The binder covers a surface on an anti-sigma factor antagonist from Pseudonocardiaceae that is formed mainly by two stretches of chain. One is an acidic loop leading into a strand, and the other runs from helices into a partly hydrophobic loop. The binder is a nanobody, numbered sequentially rather than by an antibody scheme. All structures and binding outcomes here are predictions, and nothing has been measured.

Target: MNTFDSSSQLETAESAESASGPNVATAVEWHDRSAVLTVSGEIDMVTAPRFEEALLEALHKEPATLVVDLSGVDFFASAGLSSLVTAYQRTDEHTELRVVATNSATVRPLQVTALDNKIPVHATREEALAA

Starting binder: QVQLVESGGGSVQPGESLRLSCQASGRDSGLNAMAWYRQAPGKQRELVARIRYDGKKFYGDSAWGRFTISRDNTRNTVYLQMTSLNVEDTAVYYCNGPPSGGYGYRDSDSYWGRGTQVTVSS

Predicted structure:
Amino acid sequence: MNTFDSSSQLETAESAESASGPNVATAVEWHDRSAVLTVSGEIDMVTAPRFEEALLEALHKEPATLVVDLSGVDFFASAGLSSLVTAYQRTDEHTELRVVATNSATVRPLQVTALDNKIPVHATREEALAA
Amino acid sequence: QVQLVESGGGSVQPGESLRLSCQASGRDSGLNAMAWYRQAPGKQRELVARIRYDGKKFYGDSAWGRFTISRDNTRNTVYLQMTSLNVEDTAVYYCNGPPSGGYGYRDSDSYWGRGTQVTVSS
């Protein structure tokens, strides 16, 4: 990872280079003492560091609940699962980590690894916030 | 196909303690998580505490510093030790657990006990 996005290369060369990599976007919303981290795009070995950074930054704000909304994630590789494990291990008794997963790209990896036995996985943001 | 049965509720005076128990029975009664919720008259149900099968705990604001959740996995039982009770703790306390496997769990898929009344009055 460089201090600039790879897009700091010349735009022509950058366009060719950027076409080889997917991106990920994150946003945080607060609902009283709960934070919802919304993630979209693809989470793979290239993008997982940004996903993990977003998770840990949200936890640093010490929410009572951190809801990780993966409903906009179209691809979720093992690196993303590792990031969720790191976040889970970072929580203390004052913060609960919850996940929203709605499609097979996110649900199936969570089920196959049994991570959904440690981190509650909900079908909607509303259910995750109400839990 | 899990049944949750709460016990230990009752009437106490402010400052006193109570210990609630909830035993899970039936097939797959080793639930991934067990929790205590409460509902006071005229209020929405709120999470008091949750404990996962591996012992990791979470406490809501109402429980912090006064209540302790624990579980005995060999008996599939969860406990809530409540100390320094006050009148605002008066509520029906419900035991809750998601189905095994954890996928996309919904409130309608959770197991719930019928509740045990805790009354704190002077």

Each trial edits the reference, meaning the best design so far, which is initially the starting binder.

## Trial 1: R50S/K57H

The R50S/K57H change seems to hurt predicted binding badly. In the binder's CDR2, Arg50 forms a salt bridge with target Glu96, and Lys57 lies against target Glu93. The variant cannot be placed reliably. Removing positive charge opposite this acidic stretch is a plausible cause, though either edit could be responsible.

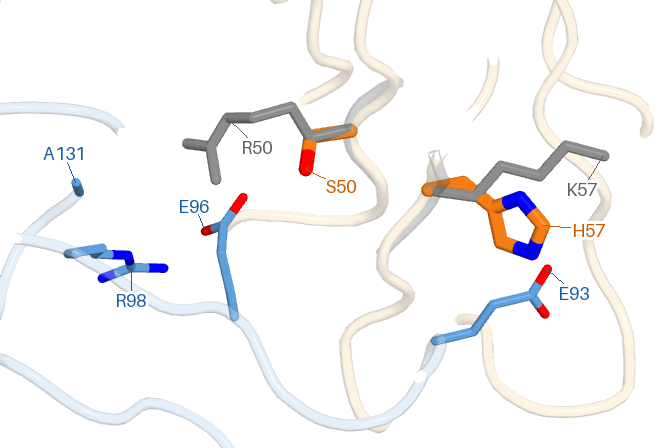
R50S/K57H is overlaid on the reference pose, with old side chains gray, new ones orange, and target residues, including Glu93, Glu96 and Arg98, blue. In every panel, a dashed line is a polar contact in that particular model; the text goes by what most predictions agree on, which may be fewer bonds.

## Trial 2: D54S/Y59E

The D54S/Y59E variant's predicted affinity is far lower than the reference's. Binder Asp54 pairs with target Lys118 and hydrogen-bonds to target Tyr88, while binder Tyr59 rests on target Glu93, their backbones hydrogen-bonded. No dependable pose emerges. Serine cannot keep the salt bridge, and glutamate may repel Glu93.

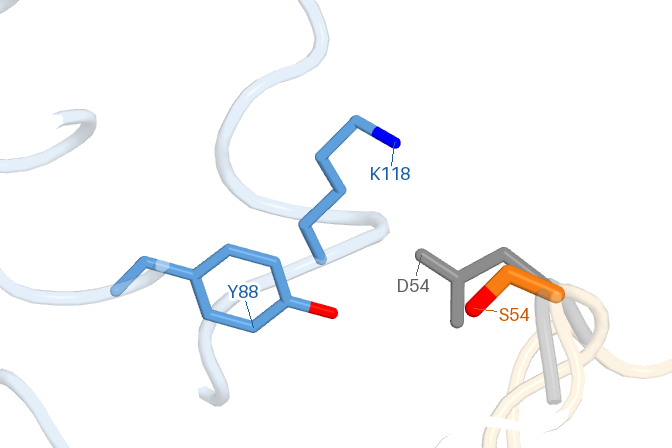
D54S is overlaid on the reference pose beside target Tyr88 and Lys118.

## Trial 3: R52W/Y105W

After R52W/Y105W, predicted affinity is much higher, and both edits enter the reference. Binder Trp52 keeps arginine's packing against target Lys118 and its hydrogen bond to that backbone, but touches target Glu96 instead of Pro120. In CDR3, Tyr105 lies on target His122, whereas Trp105 covers target Ile119 and Pro120 and hydrogen-bonds to the Asp116 backbone. The broad indole rings probably bury more nonpolar surface, although their separate contributions are unknown.

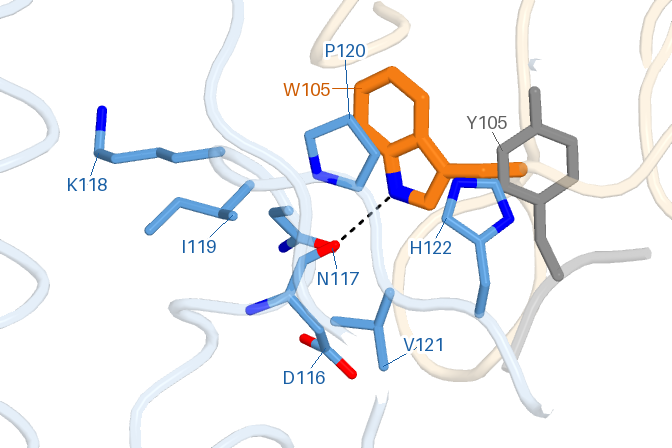
Y105W is shown with the target stretch from Asp116 to His122.

## Trial 4: F58I/Y59A

As for F58I/Y59A, the binder is predicted to end up binding far worse. In the reference, its Phe58 spans target His94, Thr95 and Glu96, next to Tyr59 on target Glu93. The variant has no trustworthy pose. A branched chain and a methyl group presumably cover this loop less well than two flat rings.

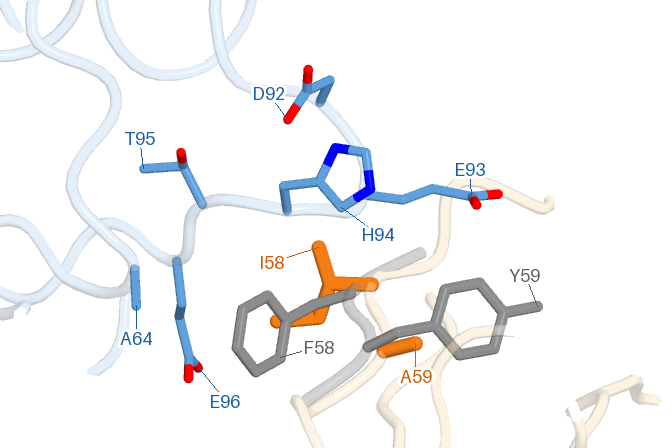
F58I/Y59A appears beside the target stretch from Asp92 to Glu96.

## Trial 5: F58N/G101Y

With F58N/G101Y, modelled binding worsens sharply. Asparagine removes the binder's ring from target His94 through Glu96. Tyrosine adds bulk at binder Gly101, whose backbone hydrogen-bonds to target Asn117. Lost packing or a crowded CDR3 could explain the result, but there is no reliable pose to distinguish them.

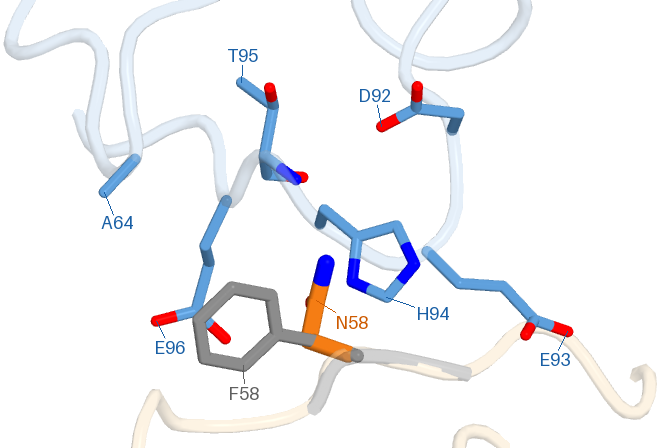
F58N is overlaid on the reference pose near target His94, Thr95 and Glu96.

## Trial 6: K56L/Y59F

The K56L/Y59F change seems to do great harm to predicted binding. Binder Lys56 lies along target Tyr88 and hydrogen-bonds to its backbone and to target Thr91. Leucine's side chain cannot make such bonds, while phenylalanine at binder position 59 gives up only a hydroxyl. The lysine is chemically the likelier loss, but the variant's placement is uncertain and neither edit is tested alone.

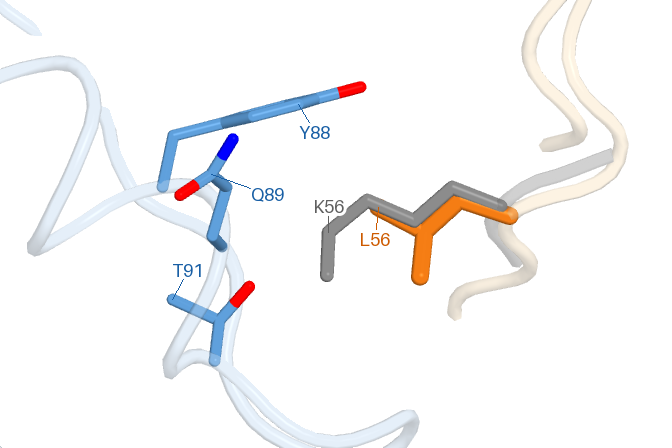
K56L is overlaid on the reference pose near target Tyr88, Gln89 and Thr91.

## Trial 7: F58N/Y59H

Compared with the reference, the F58N/Y59H variant has far lower computed affinity. Both binder rings lining target Glu93 through Glu96 give way to smaller, more polar groups, and no convincing pose results. Although this target stretch is polar, it appears to favor broad aromatic cover.

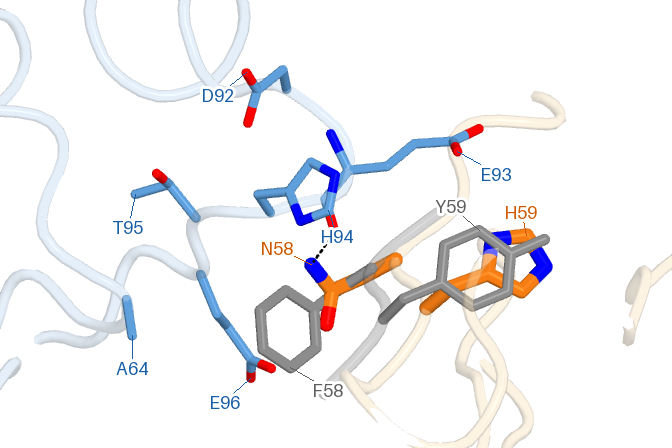
F58N/Y59H is shown with the target stretch from Asp92 to Glu96.

## Trial 8: F58K/W105K

After F58K/W105K, expected affinity is much lower. The binder loses Phe58 from target His94 through Glu96 and Trp105 from target Ile119 and Pro120, and its position becomes uncertain. Target acids lie near both sites, yet the added positive charge apparently cannot make up for the rings.

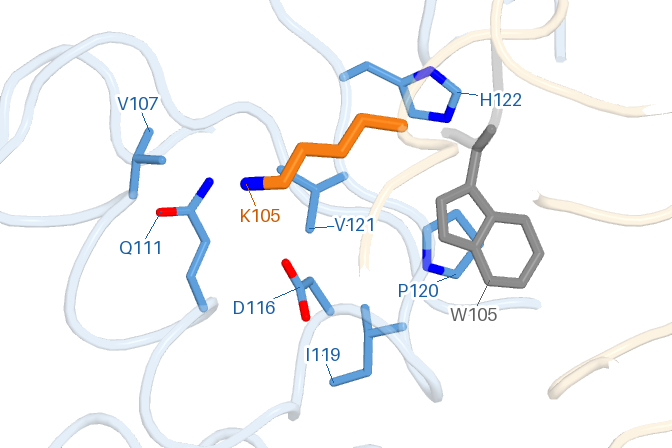
W105K is overlaid on the reference pose near target Asp116, Ile119 and Pro120.

## Trial 9: G104L

As for G104L, the binder ends up with better predicted binding, and the variant becomes the reference. Binder Gly104 has no lasting contact, whereas leucine reaches target Val121, His122 and Ala123. Its neighbors gain too: Tyr103 meets target Gln111 and Asp116, and Trp105 forms a backbone-to-backbone hydrogen bond with target Val121. Leucine probably covers unused surface and settles CDR3 against the loop.

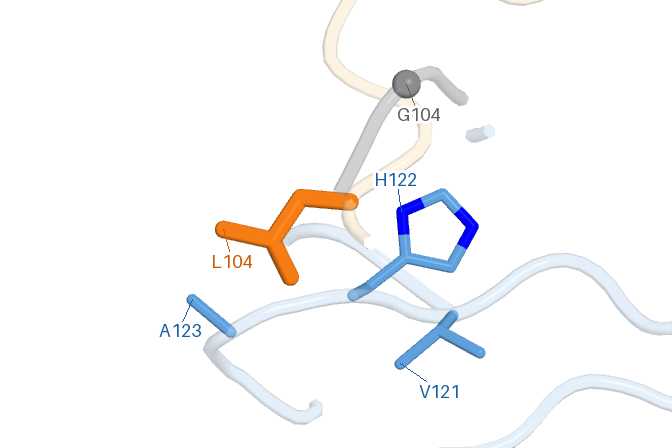
G104L appears with target Val121, His122 and Ala123.

## Trial 10: F58H/Y103L

With F58H/Y103L, predicted binding worsens greatly. Binder His58 keeps phenylalanine's packing partners and adds a hydrogen bond to the target's Glu93 backbone. Binder Leu103, however, only grazes target Asp116, where tyrosine spans Val107, Gln111, Asp116 and Val121. Binder Leu104 also loses target His122. The contacts point toward position 103, without clearing the histidine.

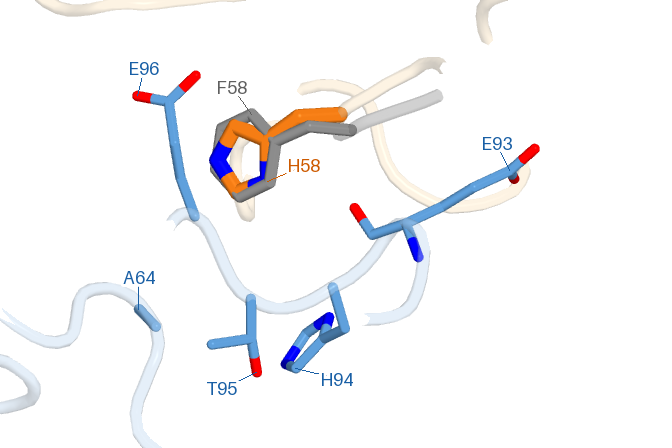
F58H is shown with the target stretch from Glu93 to Glu96.

## Trial 11: G30N

The G30N change seems to do next to nothing for predicted binding, so the reference stays. Neither glycine nor asparagine at this CDR1 position engages the target consistently.

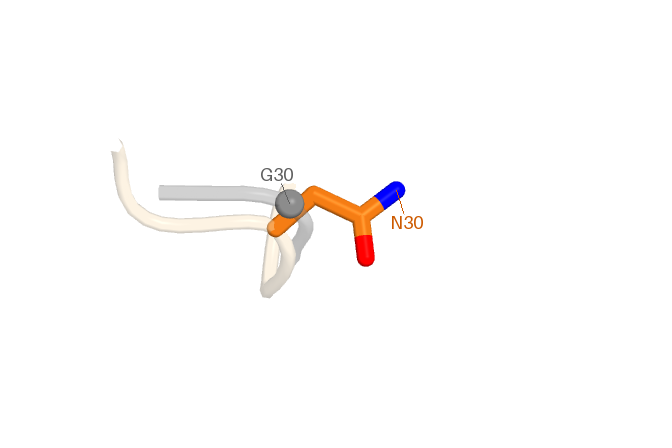
G30N is shown with no target residue near enough to draw.

## Trial 12: Y103T/W105L

The Y103T/W105L variant's modelled affinity falls far below the reference's. Binder Thr103 merely brushes target Gln111 and Asp116. Binder Leu105 keeps the backbone bond to target Val121 but loses tryptophan's packing against Asn117, Ile119 and Pro120. Between them, Leu104 lets go of target His122 and Ala123, suggesting that the flanking rings help seat it.

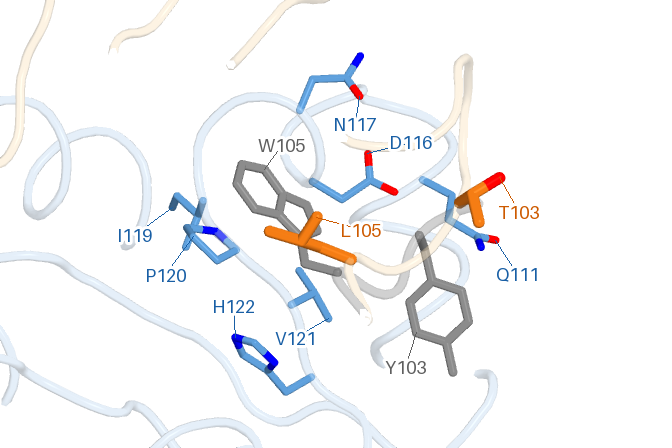
Y103T/W105L appears with target residues including Gln111, Asp116, Pro120 and Val121.

## Trial 13: P98R/S100A

After P98R/S100A, predicted affinity is higher, and both edits join the reference. Binder position 98 makes no persistent contact before or after, and Ala100 adds only a light touch on target Asn117. Elsewhere, binder Arg50 and Trp52 gain packing on target Glu96 and Pro120 respectively, while binder Trp52, Lys56 and Trp105 each lose a hydrogen bond to the target backbone. These contacts do not readily explain the gain.

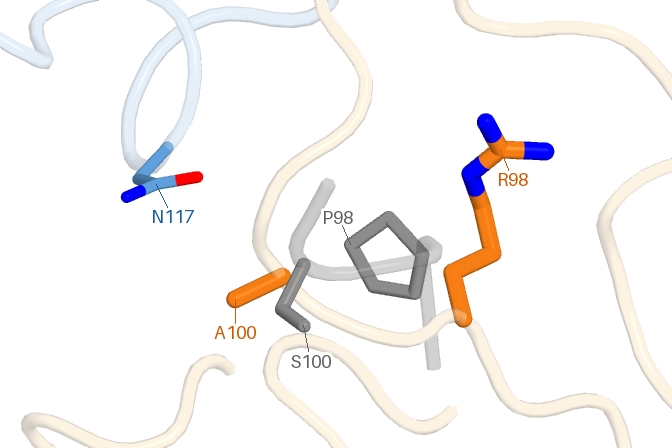
P98R/S100A is shown with target Asn117.

## Trial 14: G30N/R106T

As for G30N/R106T, the binder is expected to bind about as well as before, and the edits are not kept. Neither position holds the target steadily in either design. Binder Tyr103 gains a hydrogen bond to the backbone of target Ala101, without evident benefit.

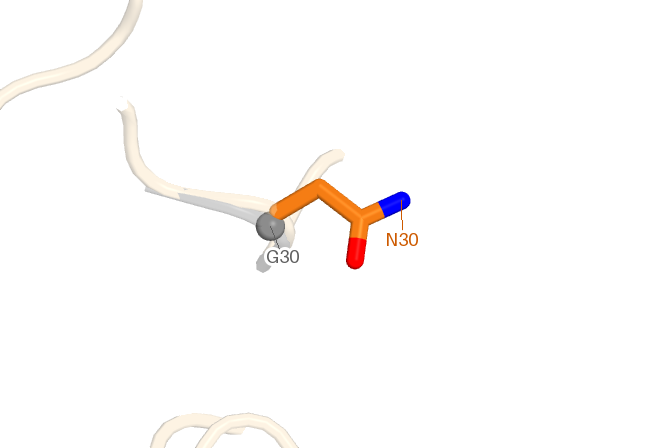
G30N appears with no target residue within drawing distance.

## Trial 15: L104T/W105K

With L104T/W105K, computed binding worsens severely. In the reference, binder Leu104 and Trp105 together cover target Pro120 through Ala123. The variant sits differently, with its Thr104 against target Tyr88 and its Lys105 lacking a stable partner. The polar replacements probably cost CDR3 its hydrophobic hold on the loop.

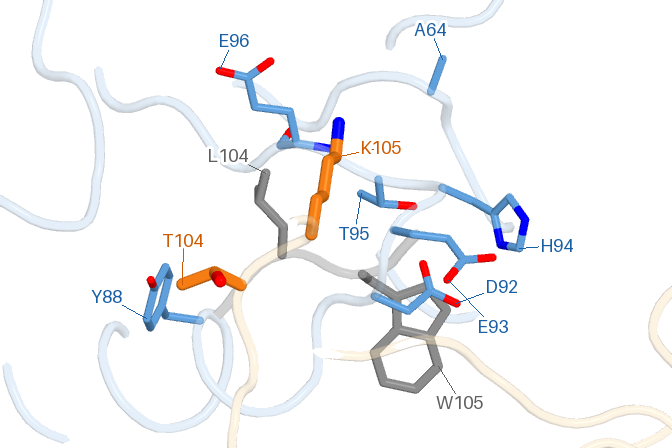
L104T/W105K is shown with the old binder overlaid on the new pose, near target Tyr88 and Asp92 through Glu96.

## What the target asks of a binder

The best design carries R52W/P98R/S100A/G104L/Y105W. It is predicted to bind far better than the starting binder, with a confidently modelled interface.

Final binder: QVQLVESGGGSVQPGESLRLSCQASGRDSGLNAMAWYRQAPGKQRELVARIWYDGKKFYGDSAWGRFTISRDNTRNTVYLQMTSLNVEDTAVYYCNGRPAGGYLWRDSDSYWGRGTQVTVSS

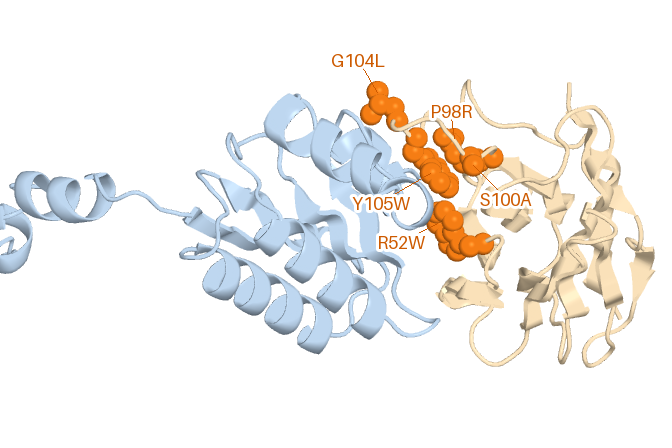
The final complex shows the target in pale blue and the binder in pale orange, with side chains that differ from the start as orange spheres.

Along the target's acidic loop and strand, the predictions favor aromatic rings at binder positions 58 and 59, with complementary polar groups nearby. Binder Arg50 pairs with target Glu96, binder Asp54 with target Lys118, and binder Lys56 hydrogen-bonds to target Thr91.

On the target's second stretch, they favor large aromatic or hydrophobic side chains. The binder offers Trp52 to target Lys118 and Pro120, Tyr103 to target Val107 and Gln111, and Leu104 and Trp105 to target Pro120 through Ala123. Only the benefit of Leu104 is isolated, and the other preferences rest on paired edits. Binder Arg98 and Ala100 are favored together for unclear reasons, while positions 30 and 106 tolerate the edits tried.

The predictions argue against shrinking the interface rings, trading them for polar or charged groups, or stripping charge from binder positions 50, 54, 56 and 57.